A binder for this site on the positive transcriptional regulator of the MutR family from Streptococcus has a mixed surface to satisfy. Aliphatic and aromatic side chains lie beside glutamates and small polar residues, so it must cover the greasy parts without stranding polar groups away from water. The structures and binding effects below are a prediction model's presumably reasonable estimates, and none was measured.

Target sequence: MLLNGFLASIECEEFTNAYYFKGVIKEHFYKENETYFRIVYLWAEGLLDSKQGRVKEGQKKMEDAVRIFEMLGCNKSAEYYRKTTDA

Starting 71-residue minibinder: SKLSEEIARRRRMLPLVIALSYSQNPMFSEEEQKKYLKIAKEIAKTKEEYEVGVEKTKRVIRILYWPILNN

The starting binder laid helix 1 against target residues from M1 to N17, while helix 3 reached target L7, E11 and several aromatics. Each mutant was built from and compared with the reference, meaning the best design up to that point. All substitutions were in the binder.

## Mutant 1: V60K

V60K was predicted to bind more weakly. The valine in helix 3 had rested on target L7 and A8, and with lysine the model could not place the binder reliably. A long, charged side chain probably suited this small nonpolar spot poorly.

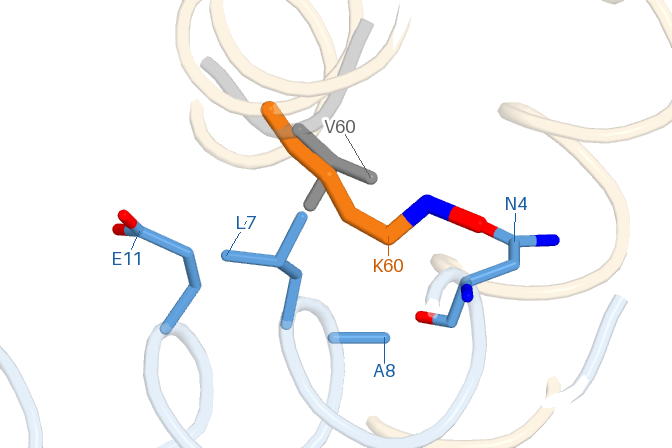
V60K near target N4, L7, A8 and E11, with the old side chain gray, the new one orange and target residues blue. In every panel, a dashed line is a polar contact in that particular model; the discussion ignores those that don't recur across predictions.

## Mutant 2: N71E

With N71E, predicted affinity rose sharply. The C-terminal asparagine had only grazed target K76. Glutamate lay against target Y36, C74 and S77 and hydrogen-bonded to both the side chain and backbone of S77. These residues sit around the start of a target helix, where exposed backbone NH groups would plausibly welcome a carboxylate. Binder Y65 also picked up target F37, and binder W66 reached target Y81. This became the reference.

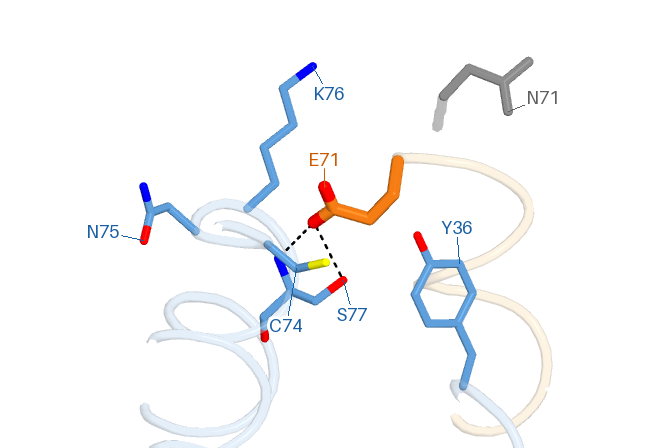
N71E with target Y36 and C74 through S77, the old binder overlaid on the new pose.

## Mutant 3: M27L/K56R/V60M/P67V

M27L/K56R/V60M/P67V ranked far lower. In the reference, binder M27 touched target F37, K56 and V60 met target E11, and P67 nestled among target Y36, V40, F69 and Y81. The mutant had no dependable docked structure. Crowding at 60 or losing proline's compact ring could have been responsible, but neither was tested alone.

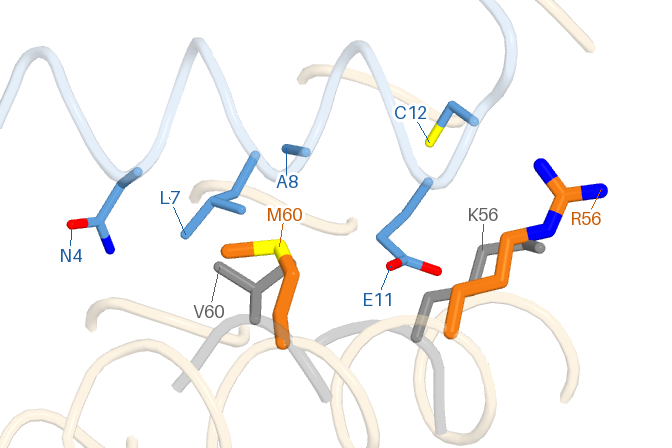
V60M and K56R beside target N4, L7, A8, E11 and C12.

## Mutant 4: R59K/V60M/L64Y/W66H

R59K/V60M/L64Y/W66H was expected to be a much weaker binder. Binder R59 had formed a salt bridge with target E11, L64 had fitted among target L3, N4, L7 and F37, and W66 had covered target S77, Y80 and Y81. The new complex was too uncertain to read. Enlarging positions 60 and 64 while shrinking 66 may have spoiled the fit of helix 3.

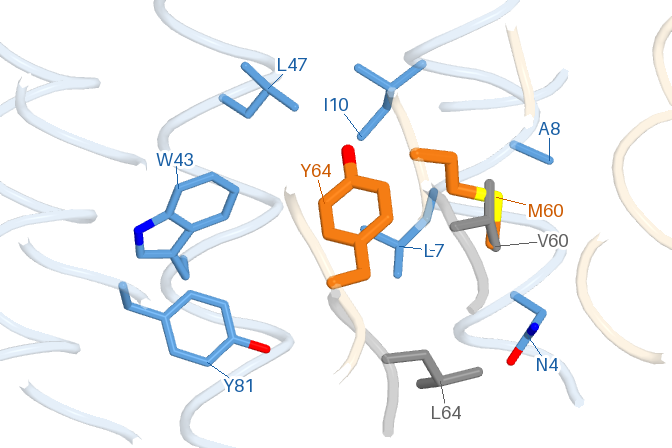
L64Y and V60M among target N4, L7, A8, I10, W43, L47 and Y81.

## Mutant 5: R59Y

R59Y was far inferior by the score. Tyrosine still leaned on target E11, but the salt bridge made by arginine was gone. Since nothing else was substituted, this suggested that the acid needed a charged partner and that contact alone was insufficient.

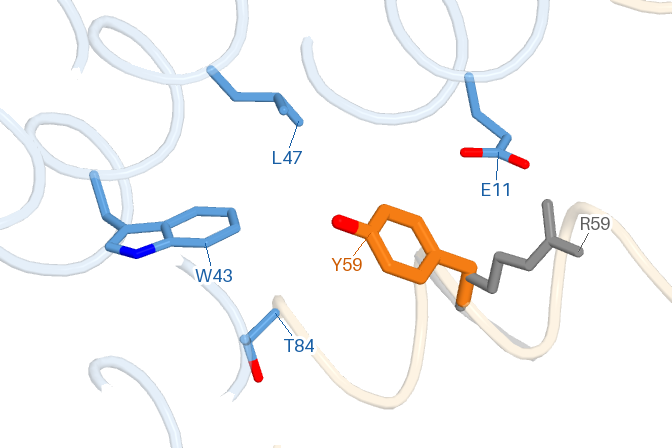
R59Y with target E11, W43, L47 and T84.

## Mutant 6: R10N/Y22R/I63M/E71K

Predicted affinity fell steeply for R10N/Y22R/I63M/E71K. Binder R10 had hardly engaged the target, but Y22 had hydrogen-bonded to the backbone of target M1, and I63 had sat on target L7 and W43. No trustworthy pose emerged. Reversing the charge at 71 was a likely contributor, since lysine cannot accept hydrogen bonds as glutamate does, though the other substitutions clouded the picture.

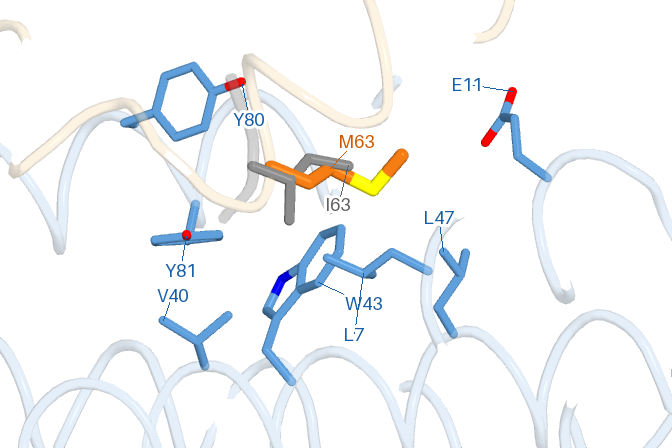
I63M surrounded by target L7, E11, V40, W43, L47, Y80 and Y81.

## Mutant 7: S21A/Y22W/R59E/L64R

S21A/Y22W/R59E/L64R was predicted to bind far more weakly. It removed the hydroxyl through which binder S21 bonded to target N4, enlarged the ring beside target M1, gave target E11 an acidic neighbor, and put a charge where leucine had met target L3, L7 and F37. Several of these could have hurt, and the uncertain docking did not distinguish them.

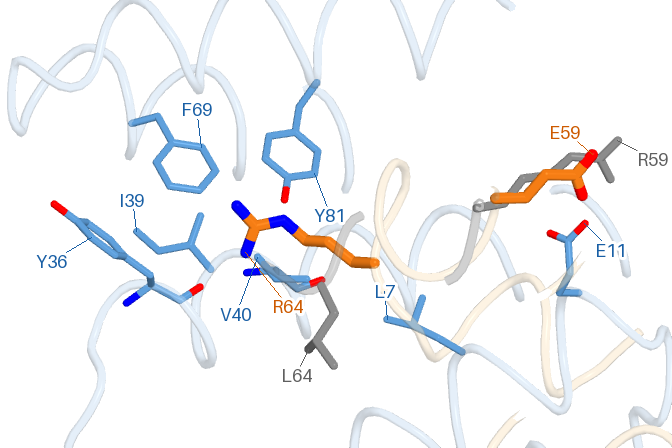
L64R and R59E, overlaid on the earlier design's pose, with target L7, E11, Y36, I39, V40, F69 and Y81.

## Mutant 8: R10K/P15I/I61L

R10K/P15I/I61L ranked higher. Binder K10 settled against target E14, which arginine had only skimmed, and L61 brushed target N4. Position 15 made no lasting target contact either way, and binder M27 lost target F37. These modest shifts did not clearly explain the gain; replacing a proline inside helix 1 may have steadied the helix. All three substitutions were carried forward.

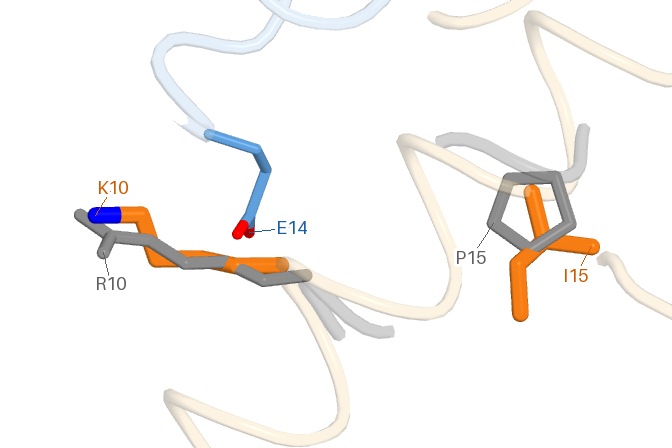
R10K and P15I shown with target E14.

## Mutant 9: L64N/P67N/I68L/E71N

L64N/P67N/I68L/E71N was expected to be a far weaker binder. Polar amides replaced binder L64 and P67, both of which had occupied largely hydrophobic sites. The substitutions also reshaped the side chain at 68 that met target F37 and removed the terminal glutamate. The model found no convincing arrangement, plausibly because amides are costly to bury without hydrogen-bond partners.

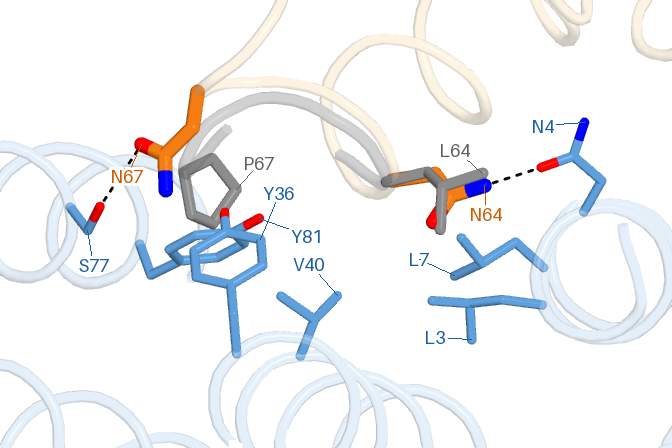
L64N and P67N with target L3, N4, L7, Y36, V40, S77 and Y81.

## Mutant 10: K10R/Q33K/E71N

K10R/Q33K/E71N ranked much lower. Binder R10 made a salt bridge with target E14, while position 33 stayed off the interface. N71 kept target C74 and the side-chain hydrogen bond to S77, but lost Y36 and the bond to the S77 backbone. Read alongside mutant 2, this pointed to position 71 as the probable cause.

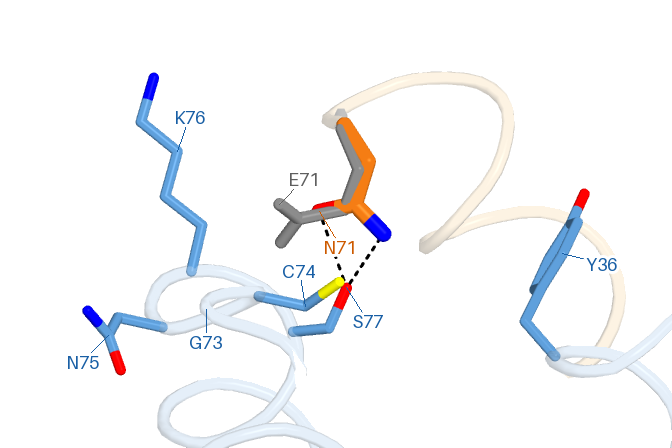
E71N beside target Y36 and G73 through S77.

## Mutant 11: A8G/L14S/Y22E/M27N

A8G/L14S/Y22E/M27N was predicted to bind more tightly. Binder L14 had spread over target A8, S9, E14 and N17, whereas serine met C12 and E14. Binder R11 gained a salt bridge to target E14, and M13 gained contact with target C12. E22 only grazed target M1 and N4, where tyrosine had packed, and positions 8 and 27 had no stable contact. The smaller residue at 14 may have let helix 1 settle differently, although it was not isolated. This set became the new reference.

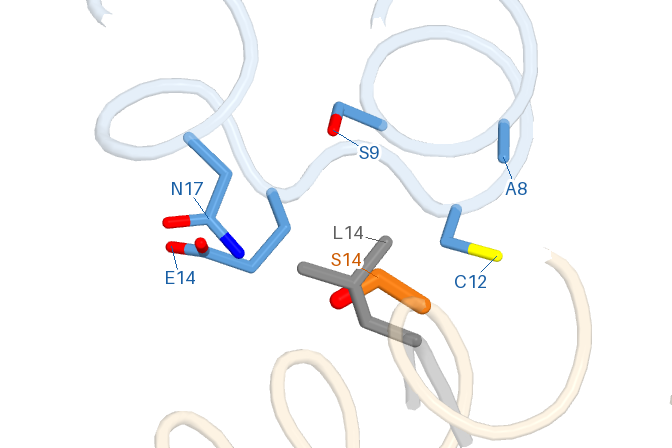
L14S with target A8, S9, C12, E14 and N17.

## Mutant 12: E71V

E71V caused a large fall in predicted affinity. The reference glutamate had hydrogen-bonded to the backbone of target K76 and S77 and to the S77 side chain, while valine held no lasting contact. Binder P67 also slipped off target F69. A new contact from binder W66 to target K76 evidently could not replace this polar anchor.

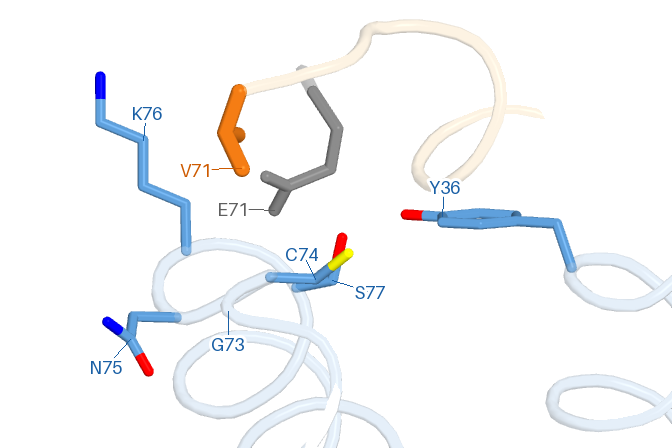
E71V near target Y36 and G73 through S77.

## Mutant 13: N25Q/R59L/I63A

N25Q/R59L/I63A was inferior by the score. Binder position 25 remained marginal near target M1, and L59 gave up the salt bridge to target E11. A63 kept the backbone hydrogen bond to target Y81 but no longer reached L7 or W43. The bridge between binder R11 and target E14 also vanished. Lost charge pairing and lost packing probably outweighed the new contacts around target K76.

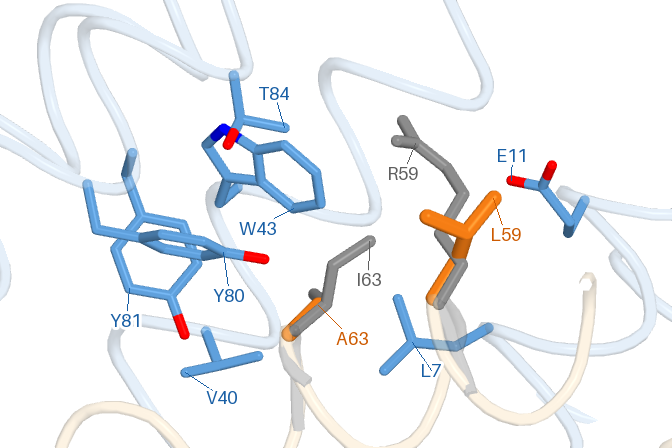
I63A and R59L with target L7, E11, V40, W43, Y80, Y81 and T84.

## Mutant 14: R62L

R62L left predicted affinity essentially unchanged. Leucine rested on target Y80 as arginine had, and binder N70 picked up target K76. The ring seemed to need only a stretch of hydrocarbon, which either side chain supplies. The reference kept R62.

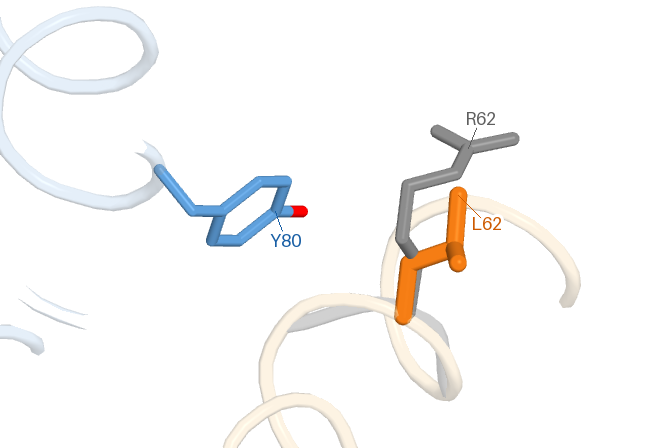
R62L against target Y80.

## Mutant 15: R11L/L64V/Y65F

R11L/L64V/Y65F was expected to be a weaker binder. Binder L11 touched target E14 but could not form the salt bridge. The shorter V64 retained target L3 and lost N4, L7 and F37, while F65 kept F37 and added M1. Binder S21 also lost its hydrogen bond to target N4. Positions 11 and 64 looked the likelier causes.

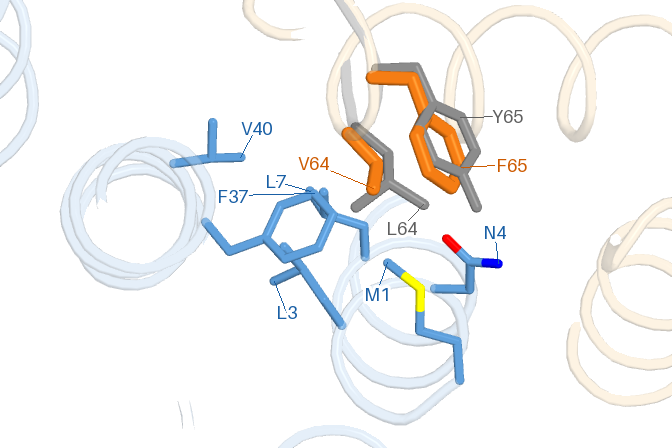
L64V and Y65F with target M1, L3, N4, L7, F37 and V40.

## Mutant 16: V17E/E22D/K56Q

V17E/E22D/K56Q was predicted to bind much more weakly. It placed an acid where binder V17 had covered target A8 and C12, shortened the peripheral residue 22, and removed a positive charge beside target E11. The binder's position became uncertain. Burying a carboxylate at 17 was a plausible cause, though not separable from the rest.

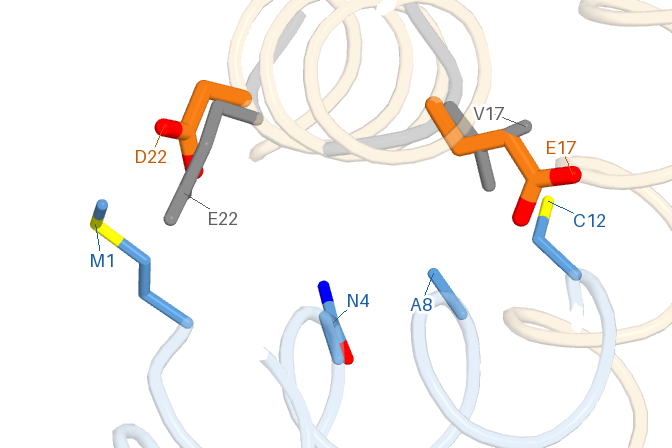
V17E and E22D near target M1, N4, A8 and C12.

## Mutant 17: V17I/E22Q/F28Q/E71D

V17I/E22Q/F28Q/E71D ranked lower. Binder I17 kept target A8 but lost C12, Q22 gained a hydrogen bond to target N4, and Q28 gave up a faint contact with target M1. D71 preserved the bonds to target S77 but missed Y36 and the K76 backbone. Aspartate may have been too short for the whole site, although the poorer fit at 17 could also have contributed.

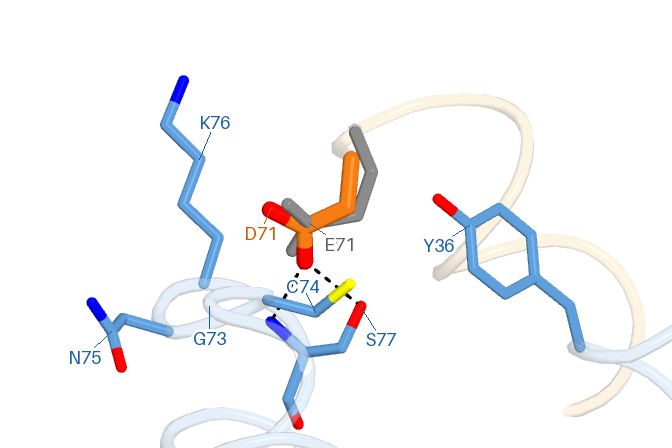
E71D with target Y36 and G73 through S77.

## What the predictions favored

The best design overall was mutant 11, which ranked far higher than the start. It combined N71E, R10K/P15I/I61L and A8G/L14S/Y22E/M27N, and its interface was modelled with confidence.

Final sequence: SKLSEEIGRKRRMSILVIALSESQNPNFSEEEQKKYLKIAKEIAKTKEEYEVGVEKTKRVLRILYWPILNE

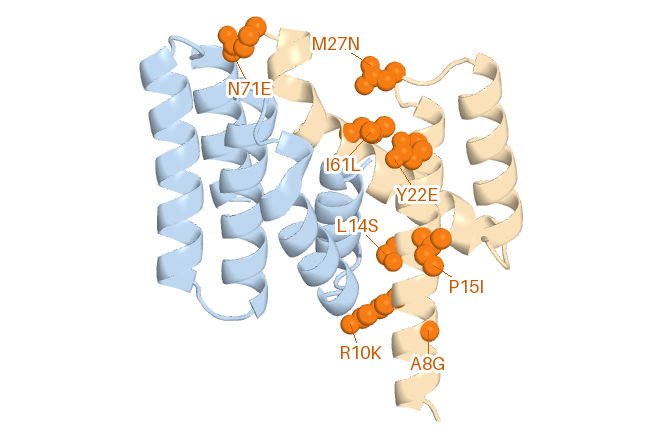
The whole final complex, with the target pale blue, the binder pale orange and side chains that differ from the start as orange spheres.

The clearest preferences, each backed by single substitutions, were glutamate at binder position 71, for the hydrogen-bond donors of target K76 and S77, and arginine at 59, for target E11. The predictions also appeared to favor a hydrophobic center: binder V60, I63 and L64 around target L7, W66 on target Y80 and Y81, and P67 among target Y36, V40, F69 and Y81. Apart from V60, that evidence came from combined substitutions. Position 62 accepted either arginine or leucine.

On helix 1, the favored arrangement had V17 over target A8 and C12, S21 bonded to target N4, and R11 paired with target E14 beside a small residue at 14. The predictions argued against placing charged or polar groups in the hydrophobic center, shortening I63 or L64, and giving up either the positive charge at 59 or the glutamate at 71.